Engineer: Which surface of the target does this nanobody cover? The target is the plasmid mobilization relaxosome protein MobC from Bacteroidales.

Target: MTLTKRISKHGRKPKPEWQRLRNEIKLHLDDGNYAVVKDMAREAGLSLNKFITRAVMGATIRKALTEEEYSMVRSLQGIANNLNQLARCANGMGFDTVASKVDSLLTTTLGLLSKFRM

Starting nanobody: QVQLQESGGGLVQAGGSLRLSCAGSGRIDSSFLMAWFRQAPGKEREFVSSIRLSNGSTVYRDSVKGRFTIARDNAANAVYLQMNSLKPEDTAVYYCAAVNKDRLEIYWGQGTQVTVSS

Computed backbone of the complex, before any changes:
Amino acid sequence: MTLTKRISKHGRKPKPEWQRLRNEIKLHLDDGNYAVVKDMAREAGLSLNKFITRAVMGATIRKALTEEEYSMVRSLQGIANNLNQLARCANGMGFDTVASKVDSLLTTTLGLLSKFRM
Amino acid sequence: QVQLQESGGGLVQAGGSLRLSCAGSGRIDSSFLMAWFRQAPGKEREFVSSIRLSNGSTVYRDSVKGRFTIARDNAANAVYLQMNSLKPEDTAVYYCAAVNKDRLEIYWGQGTQVTVSS
């Protein structure tokens, strides 16, 4: 997200030189999200800039997946889909033991995928 | 939204028994597969056992076959893992999982510690 500078110059004036707010970030929000953030800042008694700064500095962000990790996630999703289809086919044929083992593989695969939720 | 809560963990001597319970809330129907996973310190979370809710079919990790039994109690909306002949290598945090096979979604409990001393 990119934050656009919206702070009044007067709100920053008493700060020492080394703490001046010199960097600008441009942020685009849809109308609904903008209204929510505006209300949250008002309830906290903060300007939009101060509210957003405090929220970002206190937030925890998960590392973005690499290209290789995204490729692996897509492959695992395909495997999970295929395993589910095989389990349904085996169950429809009355191969209950095979269907159950395939279900356990599906469960393991979905468990692995859950590690990359984001 | 599915929520799961494990209980029944604890400290037990090798050769002993424990019974883990997983209470479920939310929409858990016959399309679900319920499972137990475990995670030892420094290791990846691993599949232990599962039960298909539609017909009661079960699967076990080879290392627990004959010692562990997964069962359901439809009246209590609960799944159990009876663990007999416990070994120190069974020491782990045990997690209950619910798999919605229609949506390919997995839901996790918070985990319960099982510690098996020599």

Analyst: It covers a helical surface mixing polar and charged side chains with exposed leucines. Numbering runs sequentially along each chain, without an antibody scheme. Binder R52 in CDR2 and K101 in CDR3 form salt bridges with target D103, while CDR3 also covers target L106 and L110. From the framework, F37 rests against target T107 and T108, and E44 pairs with target K115. All structures and mutation outcomes here are computed predictions rather than measurements.

Engineer: Binder T58, in CDR2, has no steady contact with the target. Does T58H disrupt association?

Analyst: No, predicted association is promoted, and this candidate becomes the working design. H58 only grazes target S100, and binder R52 loses its hydrogen bond to the backbone of target A99. The contacts do not explain the gain.

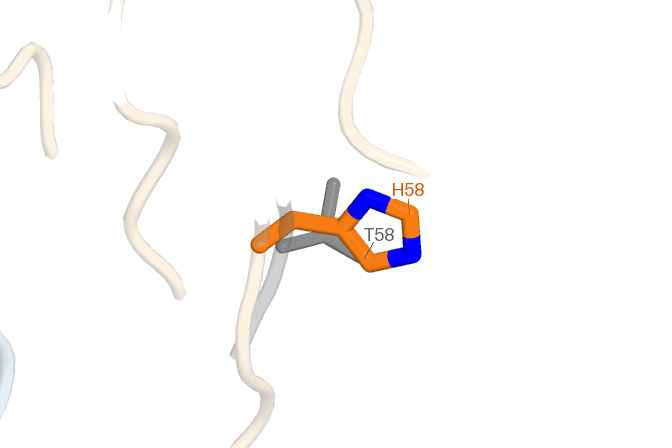
T58H, with the old side chain gray and the new one orange; target residues, blue in close-ups, are too distant to appear here. Each close-up shows one of several predicted models, with close polar atoms joined by dashes; the text counts only contacts that most of the models share.

Engineer: Next door, binder V59 lies against target S100 and S104. What verdict would you give V59F?

Analyst: Favourable; modelled binding goes up, and the working design now carries T58H/V59F. F59 keeps those contacts and also reaches target K101. The broad ring probably covers more of the helix, including the hydrocarbon part of that lysine.

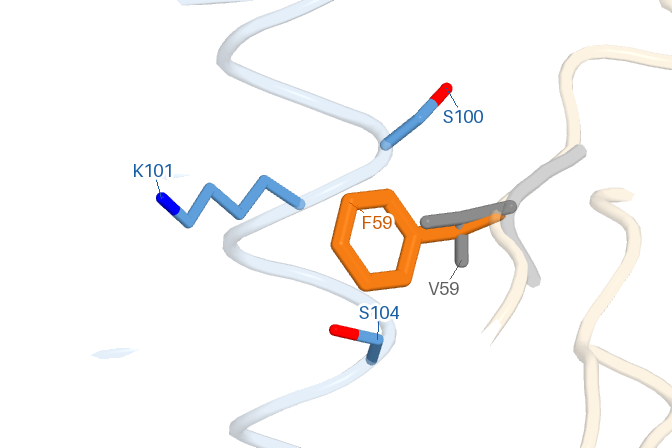
V59F beside target S100, K101 and S104.

Engineer: Binder L33 in CDR1 rests on target D103, and binder S50 in CDR2 brushes target S104. In which direction does L33R/S50Q push binding?

Analyst: Downward, in the prediction, so neither mutation is kept. R33 forms a salt bridge with target D103, and Q50 hydrogen-bonds to target T107 and the D103 backbone. However, binder D102 loses its salt bridge to target R88, and binder V99 leaves target L110. The longer side chains may make their bonds at the expense of CDR3's fit.

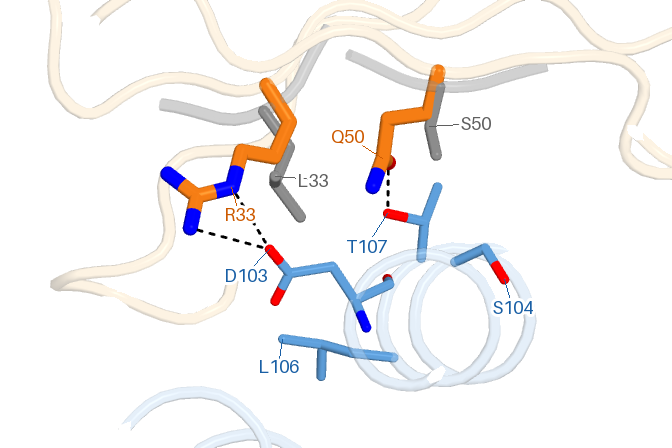
L33R/S50Q with target D103, S104, L106 and T107.

Engineer: Binder F59 covers target S100, K101 and S104, while L104 in CDR3 meets target N81, N84 and L106. Does F59L/L104V compromise recognition?

Analyst: Yes, predicted recognition is severely compromised. L59 no longer reaches target S104, and V104 trades target N81 and L106 for A80 and L110. Smaller side chains plausibly fill these sites less well, though the blame cannot be divided between them.

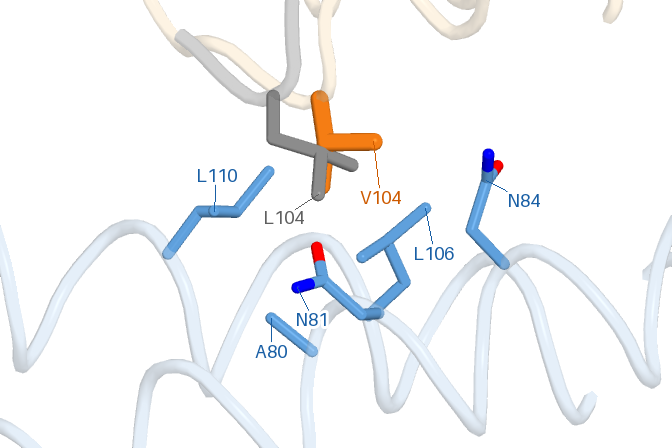
L104V among target A80, N81, N84, L106 and L110.

Engineer: The binder's K101 pairs with target D103, leans on target N84 and L106, and hydrogen-bonds through its backbone to N84. Is the effect of F59V/K101L, which also takes the ring off target S100, K101 and S104, positive, negative, or null?

Analyst: Strongly negative for computed affinity. V59 loses target K101, and binder L101 retains only the backbone bond. Binder V99 also leaves target T107 and L110. Undoing V59F probably costs something, so the leucine's share is unclear.

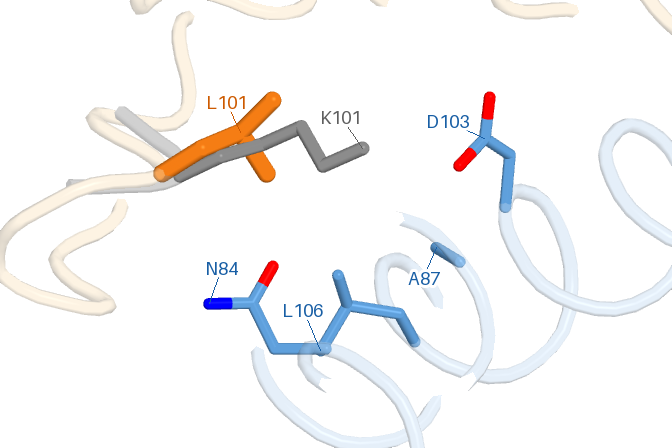
Binder K101L near target N84, A87, D103 and L106.

Engineer: Binder S57, in CDR2, only skims target D96 and S100. Does S57N disrupt association?

Analyst: No, predicted association is essentially unaffected, and the working design stays as it is. N57 hydrogen-bonds to target D96, and binder R52 and N55 engage target N91. Meanwhile, binder K101 loses its salt bridge and packing, so gains in CDR2 may be cancelled in CDR3.

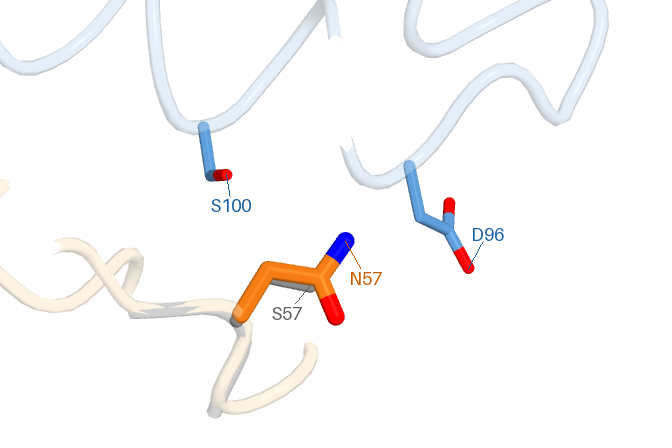
S57N beside target D96 and S100.

Engineer: What verdict would you give S57L/F59Y, changing that same serine along with the ring over target S100, K101 and S104?

Analyst: Neutral; modelled binding is about flat, and the pair is not adopted. Y59 preserves the ring's contacts and L57 rests on target D96, but CDR3 loses its salt bridges to target D103 and R88. Another aromatic residue seems acceptable at binder position 59, although the mutations could offset each other.

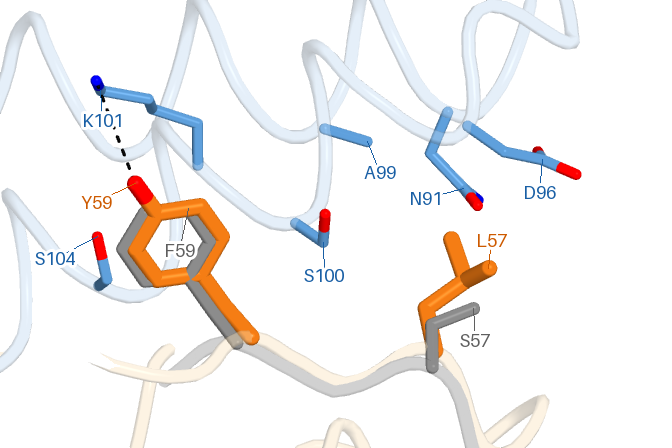
S57L/F59Y with target N91, D96, S100, K101 and S104.

Engineer: F59V/K101H removes that ring and the binder lysine touching target N84, D103 and L106. In which direction does it push binding?

Analyst: Steeply downward, as predicted here. V59 again misses target K101. Binder H101 contacts target D103 and L106 and hydrogen-bonds to target T107, but the backbone bond to target N84 is gone, as is binder V99's packing. Both a shifted CDR3 and the missing ring may contribute.

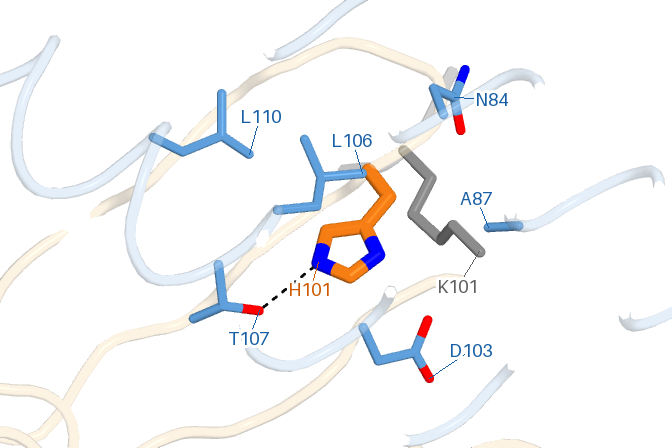
Binder K101H among target N84, D103, L106, T107 and L110.

Engineer: Does K101H alone, replacing the same lysine with binder F59 intact, compromise recognition?

Analyst: Yes, predicted recognition is badly compromised even so. Binder H101 hydrogen-bonds to target N84 through both backbone and side chain, but lacks the contacts with target D103 and L106. A rigid ring may fit poorly where a flexible lysine can adapt.

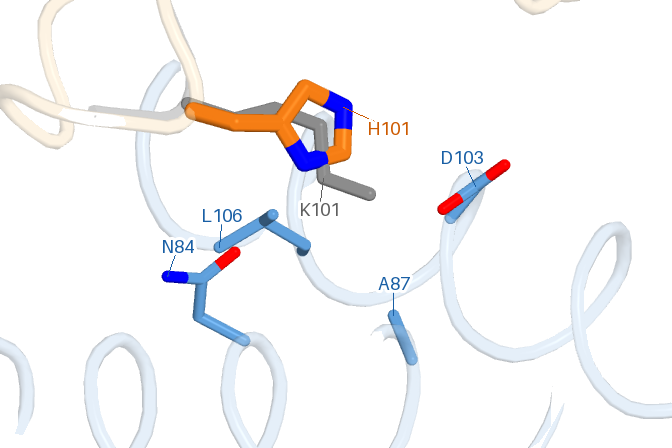
Binder K101H near target N84, A87, D103 and L106.

Engineer: Binder L33 touches target D103, and binder L104 touches target N81, N84 and L106. Is the effect of L33Y/L104M on affinity positive, negative, or null?

Analyst: Negative, by a large computed margin. The candidate cannot be placed reliably on the target, so its contacts are unknown. Tyrosine might crowd the D103 site, or methionine might fit less neatly than leucine; the pair leaves this unresolved.

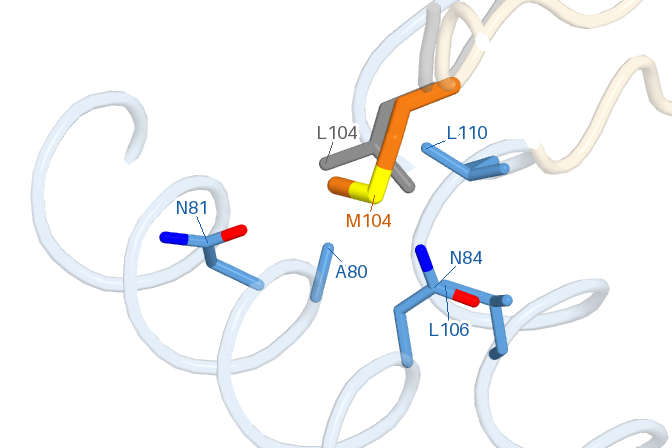
L104M with target A80, N81, N84, L106 and L110.

Engineer: Does L33K, putting a positive charge in place of the leucine against target D103, disrupt association?

Analyst: Yes, association is expected to be heavily disrupted, and no dependable bound arrangement emerges. Binder R52 and K101 already pair with that aspartate, so another positive charge may bring repulsion and a cost for shedding water, with little in return.

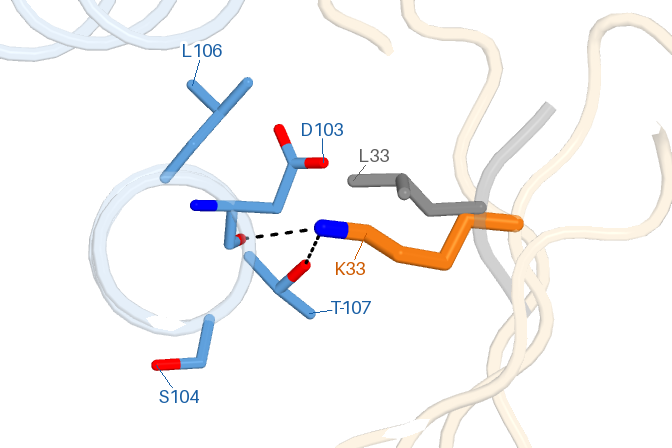
L33K near target D103, S104, L106 and T107.

Engineer: What verdict would you give K101F, at the binder lysine contacting target N84, D103 and L106?

Analyst: Very unfavourable; predicted binding goes far down. The placement is too uncertain to assign contacts. Together with the histidine result, this suggests that the position has little room for a ring.

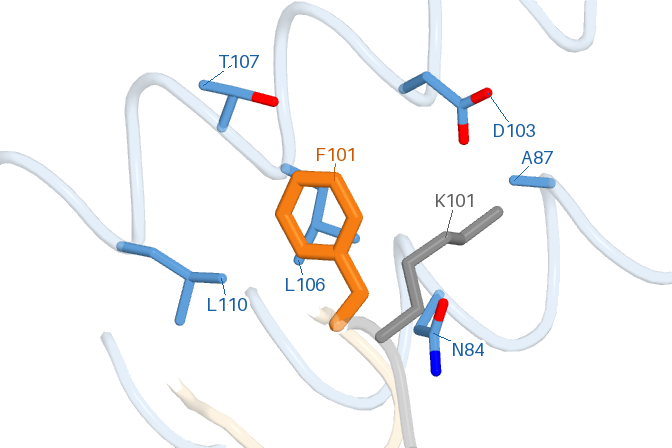
Binder K101F laid onto the working design's pose, near target N84, D103, L106 and T107.

Engineer: Returning to the binder ring over target S100, K101 and S104, in which direction does F59D push binding?

Analyst: Downward, by the prediction. D59 still touches those residues, adding a salt bridge to target K101 and a hydrogen bond to target S104. Binder K65, though, now sits near the like charge of target K101. The polar bonds probably fail to repay the lost aromatic surface and the cost of dehydrating aspartate.

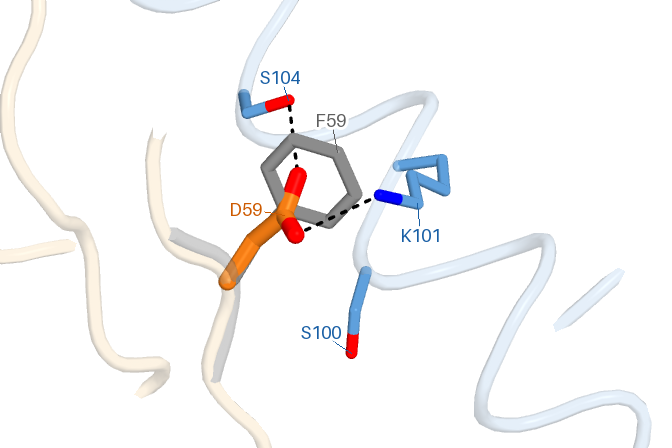
F59D beside target S100, K101 and S104.

Engineer: Binder V99, in CDR3, sits against target T107 and L110. Does V99M compromise recognition?

Analyst: Yes, modelled recognition suffers greatly, and the working design remains T58H/V59F. M99 adds target L106 to those contacts, while binder K101 loses its packing against target N84 and L106. The longer side chain may crowd a space that compact valine fits.

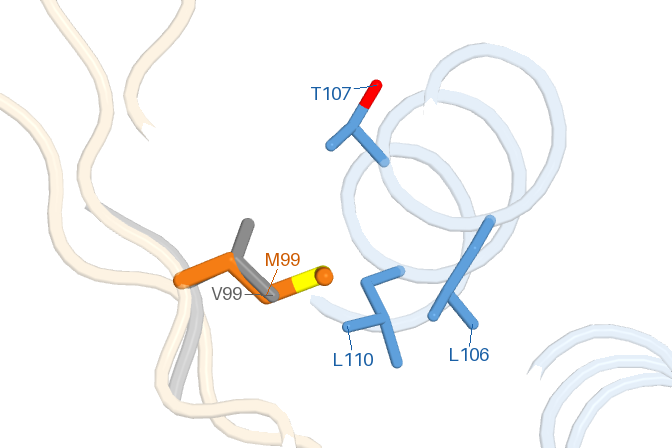
V99M against target L106, T107 and L110.

Engineer: Binder S57 grazes target D96 and S100, and binder K101 engages target N84, D103 and L106. Is the effect of S57N/K101G on affinity positive, negative, or null?

Analyst: Positive in the prediction, and both mutations join the working design. N57 hydrogen-bonds to target N91 and D96, while G101 keeps the backbone bond to target N84. Binder R52 settles against target N91 and D103, and binder N55 bonds to N91, although binder V99 and L104 lose some packing.

Since S57N alone is neutral, glycine appears to make the difference in this setting, perhaps by giving CDR2 room to settle. Whether it helps without N57 is unknown. The lysine's salt bridge is dispensable here, which points to poor fit as the likelier problem with the bulky replacements.

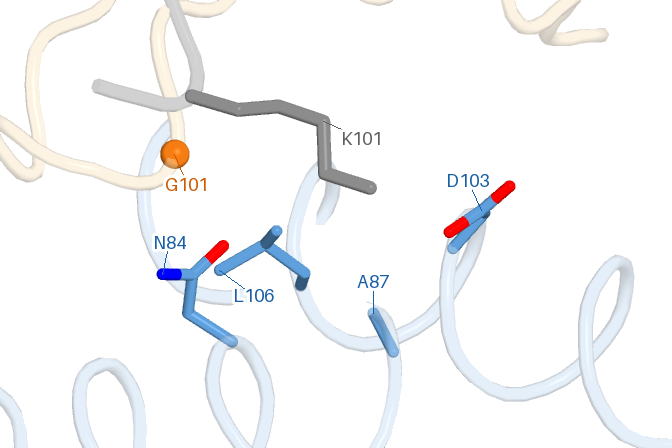
Binder K101G near target N84, A87, D103 and L106.

Engineer: Binder L33 still touches target D103, while binder R52 forms a salt bridge with it and lies against target N91. Does L33E/R52A disrupt association?

Analyst: Yes, predicted association is severely disrupted, leaving no trustworthy placement. The pair removes the aspartate's positive partner and introduces a negative charge nearby. Repulsion is a reasonable explanation, though neither mutation is isolated.

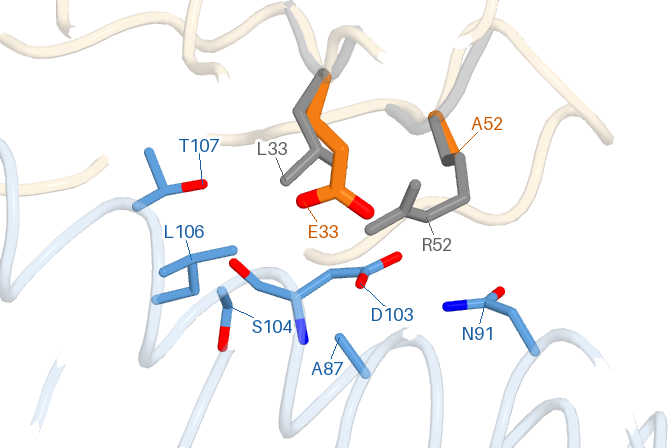
L33E/R52A laid onto the working design's pose, near target N91, D103, S104 and T107.

Engineer: What verdict would you give R52N/E105S? It changes that arginine on target N91 and D103, plus a CDR3 glutamate that just brushes target L110.

Analyst: Strongly unfavourable; computed binding drops, and the new contacts cannot be read with confidence. Asparagine is shorter and uncharged, so losing the D103 salt bridge is a plausible cause, but E105S may also contribute.

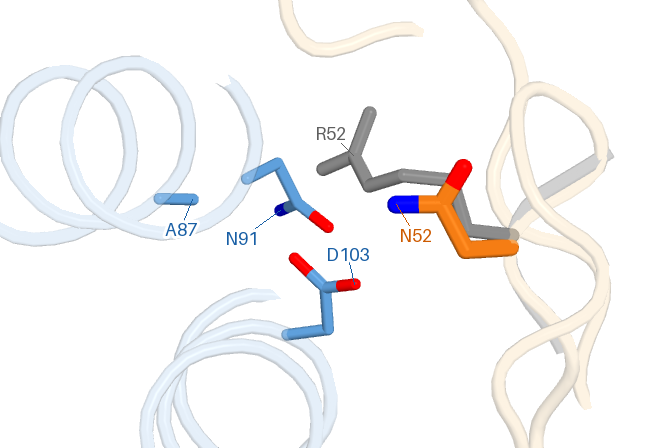
R52N laid onto the working design's pose, near target A87, N91 and D103.

Engineer: Binder L104 now rests on target A80, N81 and L110. In which direction does L104H push binding?

Analyst: Sharply downward in the prediction, so leucine stays. H104 keeps the same neighbours and adds a backbone hydrogen bond to target R117. The contacts alone do not explain the loss, but a flat, polar ring probably suits the nonpolar alanine and leucine less well.

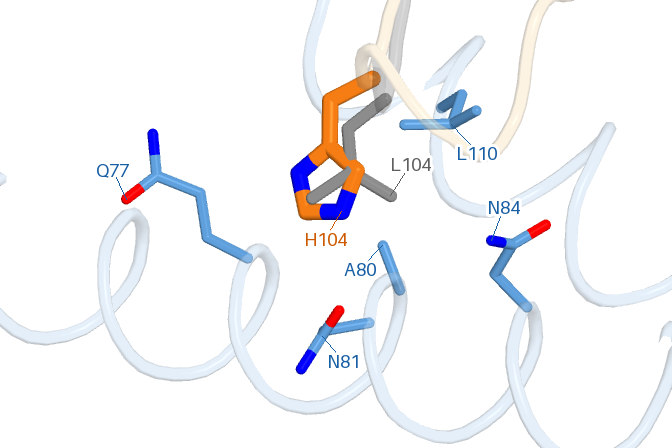
L104H among target Q77, A80, N81, N84 and L110.

Engineer: Which design comes out best overall?

Analyst: The one carrying S57N/T58H/V59F/K101G. Its predicted binding is far better than the starting nanobody's, and its interface is modelled with confidence.

Final nanobody: QVQLQESGGGLVQAGGSLRLSCAGSGRIDSSFLMAWFRQAPGKEREFVSSIRLSNGNHFYRDSVKGRFTIARDNAANAVYLQMNSLKPEDTAVYYCAAVNGDRLEIYWGQGTQVTVSS

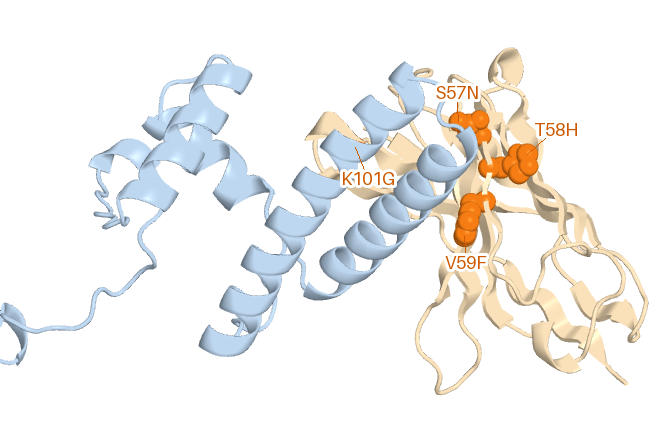
The final complex, with the target pale blue, the binder pale orange and the side chains that differ from the start as orange spheres.

Engineer: What does this target want from a binder?

Analyst: In CDR2, the predictions favour an aromatic residue at 59 over target S100, K101 and S104, arginine at 52 paired with target D103, and asparagines at 55 and 57 bonding to the target's N91 and D96 patch. Histidine at 58 is favoured for no evident reason. In CDR1, they favour keeping leucine at 33, even beside an aspartate.

In CDR3, they favour compact valine at 99 on target T107 and leucine at 104 on target A80, N81 and L110. Glycine at 101, combined with binder N57, preserves the backbone bond to target N84 without bulk. Binder D102 pairs with target R88, and binder I106 covers target L110. Framework F37, F47 and W108 lie along the target helix from S104 to S114, and binder E44 pairs with target K115, though none of these supporting residues is varied.

The predictions argue against rings at binder position 101, a longer side chain at 99, a polar ring at 104, added charge at 33, and giving up the aromatic at 59 or, less certainly, the arginine at 52. A new hydrogen bond or salt bridge alone is a poor guide to predicted affinity on this surface; the side chain also has to fit.